Biochemist: Which surface does this nanobody cover on its target, a pyridoxamine 5'-phosphate oxidase family protein?

Target: MKPREMSRDECEELLAKSRFGRIGLSTGDRPYVLPMSYVYAGGVILLHSGLAGKKLDMARENPFVSFEVDSVEGGRWRSVIASGRVRLSSDAGAKERLFDLFTRGEMGGHAGKAFRREDMVKMPMVIWEIEIEELAGREGVW

Starting nanobody: QVQLQESGGGLVQAGGSLRLSCAASGNVFIGDFTGWYRQAPGKEREFVAAINDDGGASYADSVKGRFTISRDNAKNTVYLQMNSLKPEDTAVYYCASIFQNYWGQGTQVTVSS

Predicted complex (target, then binder):
């Protein structure tokens, strides 16, 4: 049985439900895939990383990325692939937005007290914004 | 499900050192920050240090230069090396998976004069 193509709304629902996926990067025909935490908001996939490393070097050299999120429940699977361009930023506003989105609704007051605004802007991190150019999803059964 | 377990606390003289460990079950630290927080009696819990999966770290001003956070990916463990300890560092120290909002039970650090 061929997998079913998911509607855009279904793809966005899966992206919004999950916090963990895999980013695909490439440099000179050499692919690299790694897991990353993310949040989906306003049509944008937001991630973070440290200030150095292979994934940052690759993203700076080639901003075209893909991002995959999936789920498996019983005998049923879904997979969504978002393709687009990544923009990298370390400014305070980008960090604040990411922390607000990750901590909203899950942390209650404890998370807000544990991270002060000044602590967030001092975090040695790069914010990754994936602007989605293509979004596709498939669903199947075993 | 994430489980975090702190260890390495205890009693130490001022000027001394301790190394705290935060061991996680499963692959909980991938794509997240692991943080250390502390709470002294009668005070609010405060941020101490955080490290991401790439080794990038941030520190509270009160501990910068004295504390070092590090990660051992093979052991799925995050460490807090605390040097030049002061009585005001006395607190229960908690490990947290910051974006997944999971906390350990805490380990007591007591620094005597």
């Amino acid at each position: 049985m061929k997998p079913r193509e998911m509607s855009r709304d279904e793809c966005e629902e899966l992206l919004a439900k999950s916090r963990f996926g895999r980013i695909g990067l490439s440099t000179g025909d050499r692919p690299y895939v790694l897991p990353m935490s993310y949040v989906y908001a306003g049509g944008v996939i937001l991630l973070h990383s440290g200030l150095a490393g292979k994934k940052l070097d690759m993203a700076r050299e080639n901003p075209f990325v893909s991002f995959e999120v999936d789920s498996v429940e019983g005998g049923r699977w879904r997979s969504v692939i978002a393709s687009g361009r990544v923009r990298l930023s370390s400014d305070a506003g980008a960090k604040e937005r990411l922390f607000d989105l990750f901590t909203r609704g899950e942390m209650g007051g404890h998370a807000g007290k544990a991270f002060r605004r000044e602590d967030m802007v001092k975090m040695p991190m790069v914010i990754w914004e994936i602007e989605i150019e293509e979004l596709a999803g498939r669903e199947g059964v075993w | 499900q994430v489980q975090l377990q702190e260890s390495g606390g205890g009693l130490v003289q001022a000027g001394g050192s301790l190394r705290l460990s935060c061991a996680a079950s499963g692959n909980v630290f991938i794509g997240d920050f692991t943080g250390w927080y502390r709470q002294a009696p009668g005070k609010e819990r405060e941020f101490v240090a955080a490290i991401n999966d790439d080794g990038g770290a941030s520190y509270a001003d009160s501990v910068k230069g004295r504390f070092t956070i590090s990660r051992d990916n093979a052991k799925n463990t995050v460490y807090l090396q605390m040097n030049s300890l002061k009585p005001e560092d006395t607190a229960v120290y908690y490990c947290a998976s910051i974006f997944q909002n999971y906390w350990g039970q805490g380990t007591q650090v007591t620094v005597s004069s």

Structural biologist: It covers target strands around His48, loops carrying Gly50 and Met123 to Met125, and the helical residues Lys55, Phe102 and Phe115. Numbering is sequential along each chain, with no antibody scheme. All structures and outcomes here are computed, not measured.

Biochemist: Does changing CDR3 asparagine 101 to glycine strengthen, weaken or preserve binding?

Structural biologist: Preserves it, by this estimate. Asn101 rests against target Met107, while glycine only grazes it, so that contact seems dispensable. The starting design stays.

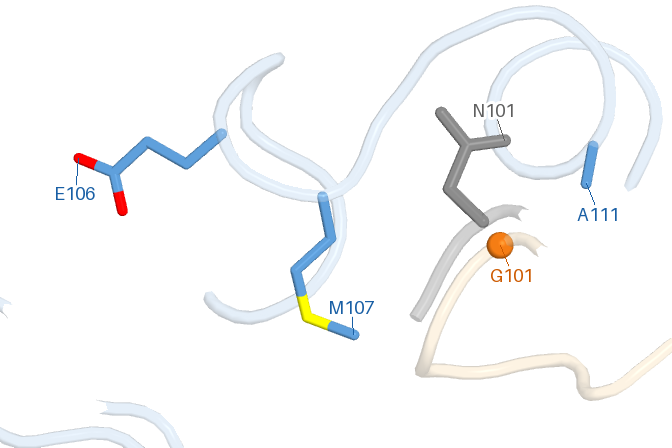
Asparagine 101 to glycine near target Met107, with the old residue gray, the new orange and the target's blue. Dashes in these pictures mark polar contacts in a single prediction; some don't hold up in repeat predictions, and the text doesn't count them.

Biochemist: Do asparagine 52 to leucine and phenylalanine 99 to leucine make it stick better?

Structural biologist: No, predicted binding stays roughly level, and neither is kept. In CDR2, Leu52 only brushes the target, as asparagine does. In CDR3, Leu99 keeps target Phe102 but loses His48 and the target's own Phe99. New contacts elsewhere, including a hydrogen bond from binder Ile30 to target Ser37, may compensate.

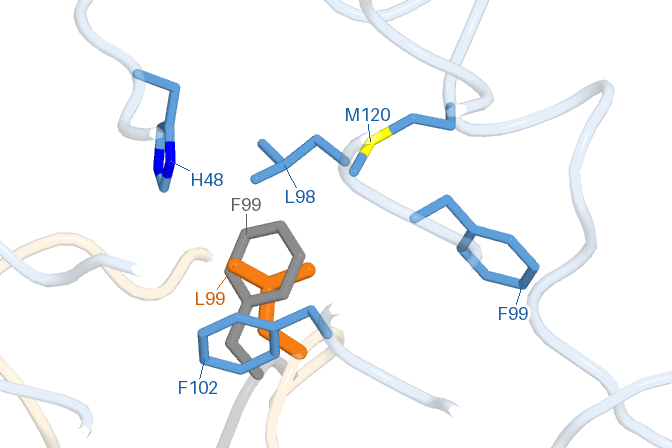
Phenylalanine 99 to leucine beside target His48, Phe99 and Phe102.

Biochemist: Suppose we change phenylalanine 33 to tyrosine and asparagine 52 to lysine. Where would binding move?

Structural biologist: Downward, the prediction says. Phe33 in CDR1 normally lies against target His48, Met123 and Met125. This variant cannot be placed reliably, so contacts don't explain the loss or single out either substitution.

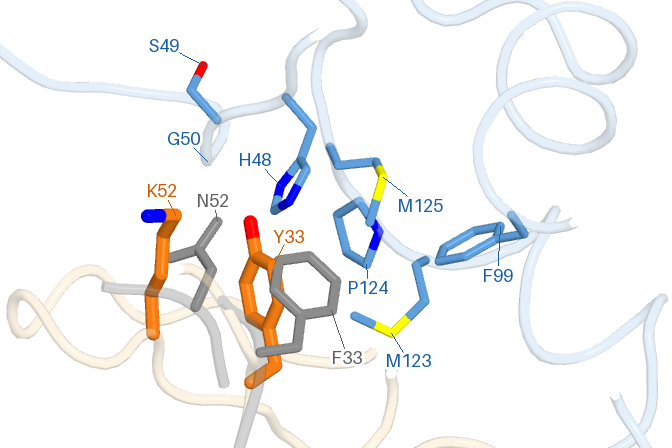
Phenylalanine 33 to tyrosine and asparagine 52 to lysine, with target His48, Gly50 and Met123.

Biochemist: Which way does affinity move with phenylalanine 99 to alanine?

Structural biologist: Nowhere, as modelled. Alanine retains only target Phe102 of the ring's three partners, suggesting that the starting design can manage without the ring. Phe99 stays in the binder.

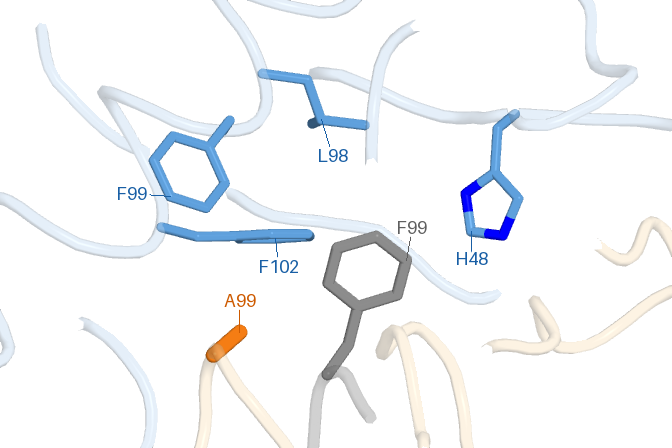
Phenylalanine 99 to alanine near target His48 and Phe102.

Biochemist: Is binding preserved with glycine 31 to glutamate, aspartate 53 to glycine and aspartate 54 to glutamate?

Structural biologist: Yes, essentially, in the prediction, though none carries forward. Both CDR2 aspartates form salt bridges with target Lys55; afterward only Glu54 does, so one acid may suffice. Hydrogen bonds from binder positions 31 and 54 to target His48 and Gly50, respectively, also disappear.

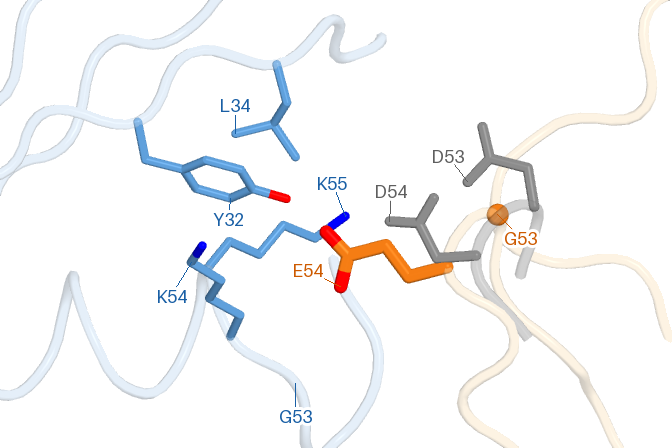
Aspartate 53 to glycine and aspartate 54 to glutamate near target Lys55, with the old binder overlaid on the new pose.

Biochemist: Does glycine 56 to serine undermine what the design already does well?

Structural biologist: No, it is predicted to build on it, giving the best design so far. Glycine in this CDR2 position hardly reaches target Pro124. Serine packs against it and hydrogen-bonds to the backbone of target Leu51. A small polar side chain plausibly links the two loops.

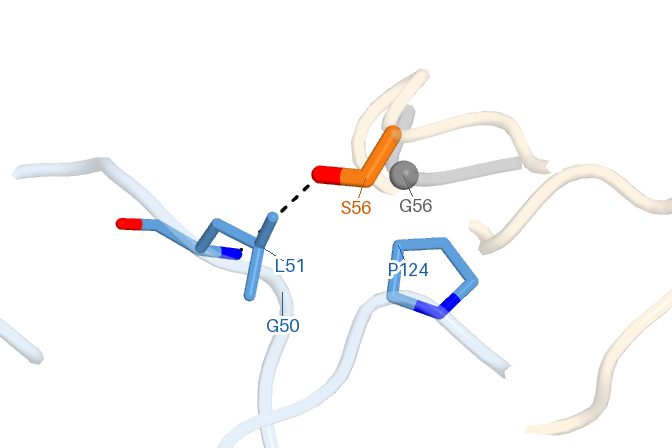
Glycine 56 to serine beside target Gly50, Leu51 and Pro124.

Biochemist: With Ser56 in place, what is your estimate for asparagine 101 to tyrosine?

Structural biologist: It weakens predicted binding. Asn101 now contacts target Phe115; tyrosine adds Phe102, Met107, Met120 and a backbone hydrogen bond. However, the nanobody shifts, separating its Ala50 from target Met123 and its Ser56 from Pro124. Those losses may outweigh the local gain.

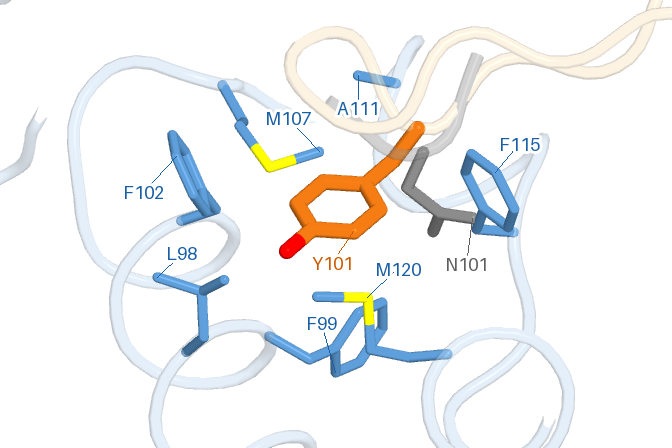
Asparagine 101 to tyrosine among target Phe102, Met107 and Phe115, with the old binder overlaid on the new pose.

Biochemist: Does phenylalanine 33 to tyrosine alone improve binding?

Structural biologist: No, computed binding worsens. Tyrosine keeps target Met123 and Met125 and hydrogen-bonds to the Pro124 backbone, but loses His48, while binder Ser56 loses its packing with Pro124. Accommodating the hydroxyl in this largely nonpolar patch may cost more than the bond returns.

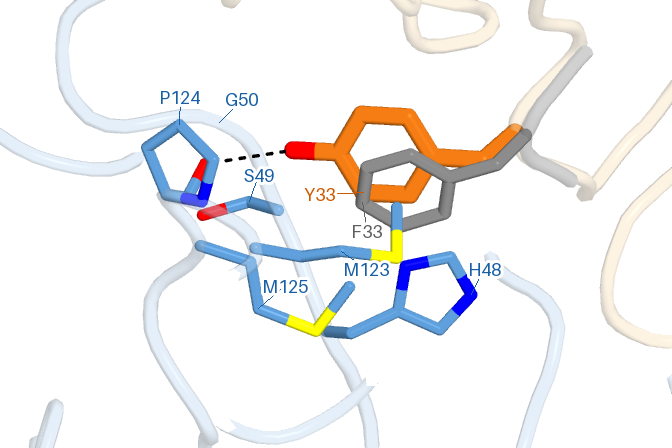
Phenylalanine 33 to tyrosine near target His48, Met123, Pro124 and Met125.

Biochemist: If the next step brings glycine 31 to glutamine, asparagine 52 to leucine and tyrosine 59 to asparagine, where would binding go?

Structural biologist: Upward, by prediction, and all three join the best design so far. Gln31 keeps glycine's backbone hydrogen bond to target His48, adds bonds to the Ser37 and His48 backbones, and lies against Met36. Leu52 settles onto target Ser49, while position 59 has no lasting contact either way. Glutamine's amide suits exposed strand backbone, but the credit can't be divided.

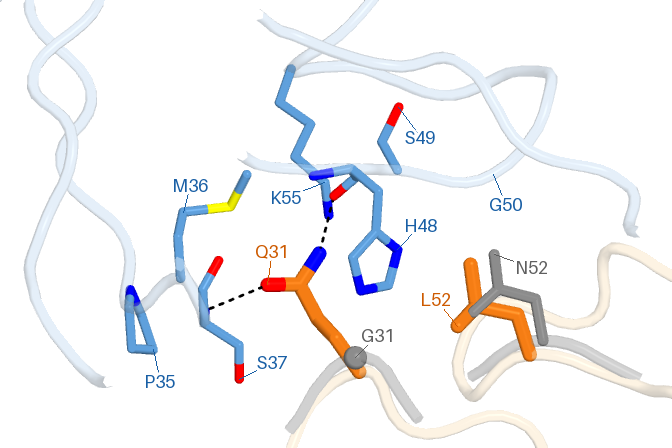
Glycine 31 to glutamine and asparagine 52 to leucine, with target Met36, Ser37, His48 and Ser49.

Biochemist: Which direction does affinity take with serine 58 to glycine and asparagine 101 to tyrosine?

Structural biologist: Downward, as computed. Glycine gives up Ser58's hydrogen bond to the target Lys122 backbone and its packing with Pro124. Tyr101 trades target Gly109 and Phe115 for Phe102 and Met107. The binder also moves, pulling Ile30 off target Phe20, Pin35 and Met36 (that middle residue being Pro35).

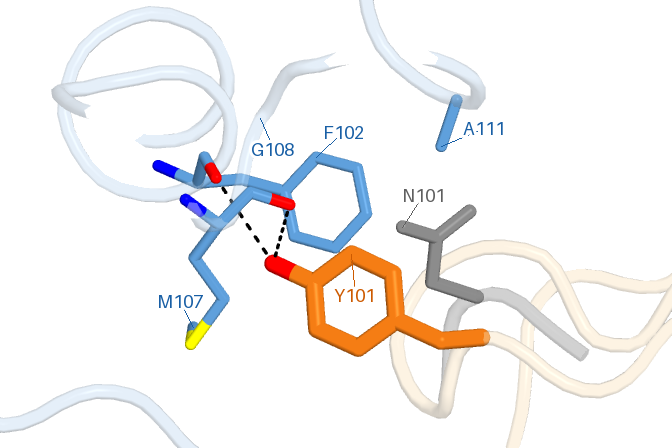
Asparagine 101 to tyrosine near target Phe102 and Met107, with the old binder overlaid on the new pose.

Biochemist: Is binding preserved with phenylalanine 99 to valine?

Structural biologist: No, predicted binding is greatly reduced. The ring now touches target His48, Leu98, Phe99 and Phe102, while valine reaches only Phe102. The pose changes, and binder Ile30 and Gln31 lose hydrogen bonds to target Ser37. Since leucine and alanine are tolerated in the starting background, size alone can't explain this. Perhaps this design depends more on the ring, or valine's branching fits badly.

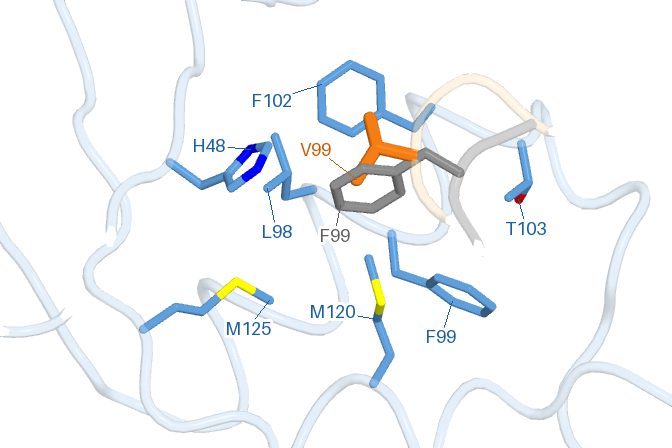
Phenylalanine 99 to valine among target His48, Leu98, Phe99 and Phe102.

Biochemist: Do alanine 50 to valine and leucine 52 to phenylalanine undermine the best design so far?

Structural biologist: Yes, in the prediction. Position 50 keeps target Met123, and Phe52 reaches beyond target Ser49 to Gly50, Met123 and Met125. But the binder shifts, and Ile30 again loses its three packing partners. Extra CDR2 bulk may displace CDR1.

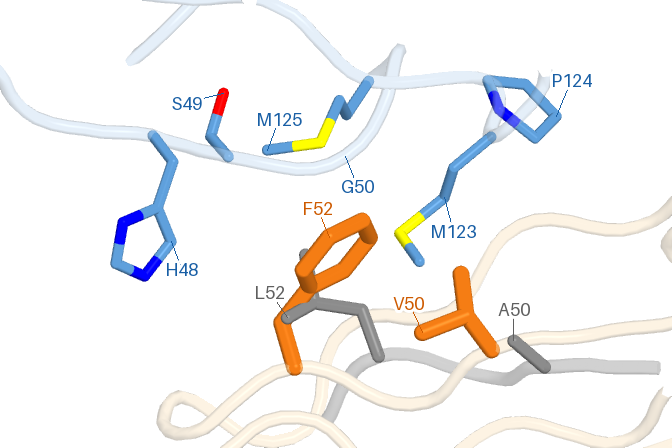
Alanine 50 to valine and leucine 52 to phenylalanine near target Ser49, Met123 and Met125.

Biochemist: Would phenylalanine 29 to tyrosine with phenylalanine 33 to leucine strengthen, weaken or preserve binding?

Structural biologist: Strengthen it, by this estimate, and both are kept. Position 29 lets go of target Ser37. Leu33 keeps target Met123, exchanges Pro124 and Met125 for His48 and Phe115, and hydrogen-bonds to His48 through its backbone. The binder repositions, with Asp32 replacing Ile30 as target Ser37's partner. A smaller nonpolar residue may seat CDR1 better, though neither substitution is tested alone.

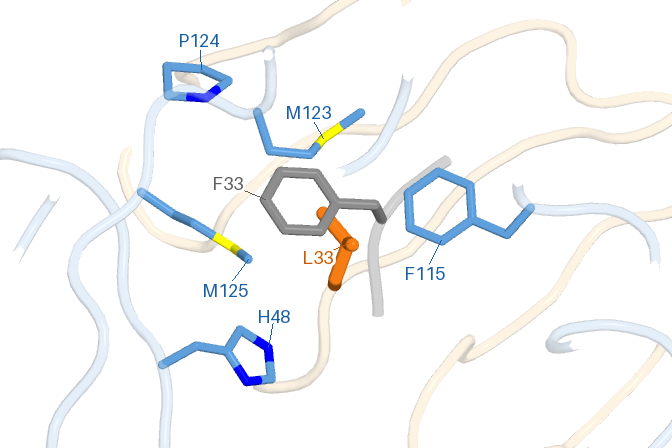
Phenylalanine 33 to leucine beside target His48, Phe115 and Met123.

Biochemist: Does it stick better with threonine 34 to leucine, serine 58 to glycine and asparagine 101 to tyrosine?

Structural biologist: No, modelled binding is about the same, so these are dropped. Position 34 has no stable contact before or after, and Gly58 loses packing with target Met123. Tyr101 replaces glancing contacts with packing against target Thr103, Glu106 and Phe115. As the pose shifts, binder Ile30 reclaims target Ser37 from Asp32. Gains and losses seem to cancel.

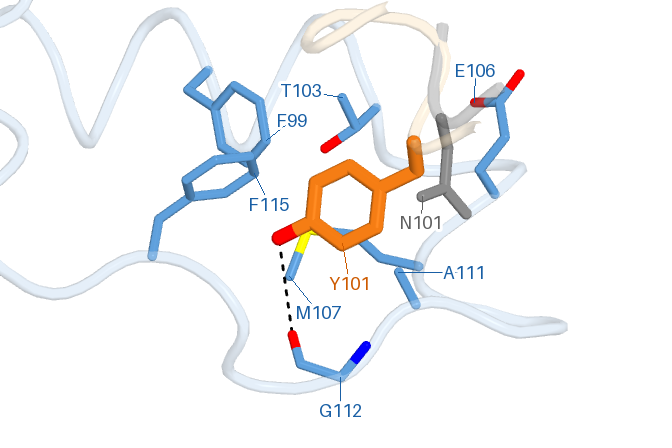
Asparagine 101 to tyrosine near target Thr103, Glu106 and Phe115, with the old binder overlaid on the new pose.

Biochemist: And where would binding move with valine 28 to isoleucine, serine 58 to glycine and asparagine 101 to tyrosine?

Structural biologist: Downward, as predicted. Neither residue at 28 holds the target, Gly58 again loosens from target Met123, and Tyr101 packs only against Met107. Binder Asp32 loses its bond to target Ser37, and Leu33 leaves Met123, apparently with little compensation.

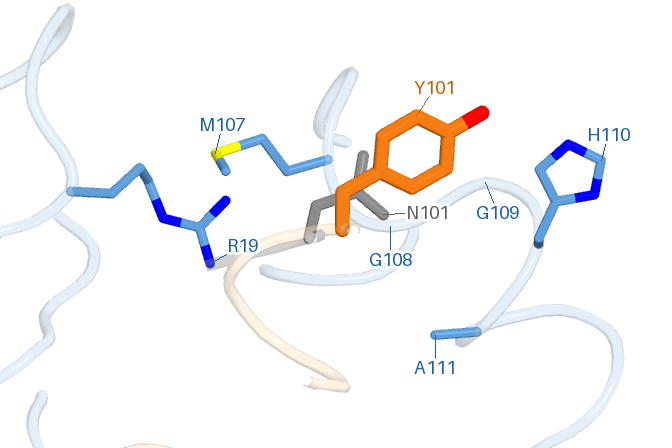
Asparagine 101 to tyrosine beside target Arg19 and Met107 to Ala111.

Biochemist: Which design comes out best overall?

Structural biologist: The one carrying Tyr29, Gln31, Leu33, Leu52, Ser56 and Asn59. It is predicted to bind far better than the start, with moderate confidence in its interface.

Final nanobody: QVQLQESGGGLVQAGGSLRLSCAASGNVYIQDLTGWYRQAPGKEREFVAAILDDGSASNADSVKGRFTISRDNAKNTVYLQMNSLKPEDTAVYYCASIFQNYWGQGTQVTVSS

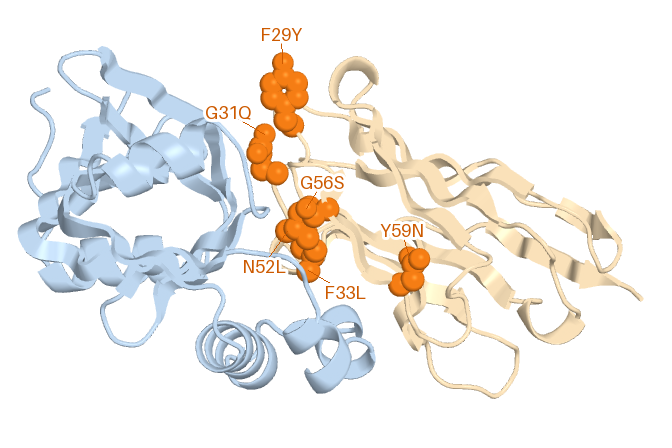
The final complex, with the target pale blue, the binder pale orange and substituted side chains as orange spheres.

Biochemist: So what does this target want from a binder?

Structural biologist: The predictions favor nonpolar packing bordered by hydrogen bonds. Binder Leu33 and Phe99 meet target His48 and its hydrophobic neighbors, while Phe47, Ala50 and Leu52 cover target Met123 to Met125. Small polar serines at 56 and 58 suit that same loop. Binder Asp32 bonds to target Ser37 and His48, Asp54 to the loop backbone at Leu51 and Ala52, and Asp53 and Asp61 pair with target Lys55 and Lys122. Binder Gln31 ends up against target Pro35.

They disfavor tyrosine at 33, valine at 99 and enlarging 50 and 52 together. Tyrosine at 101 appears in no improvement: its added contacts repeatedly come with losses elsewhere in the interface.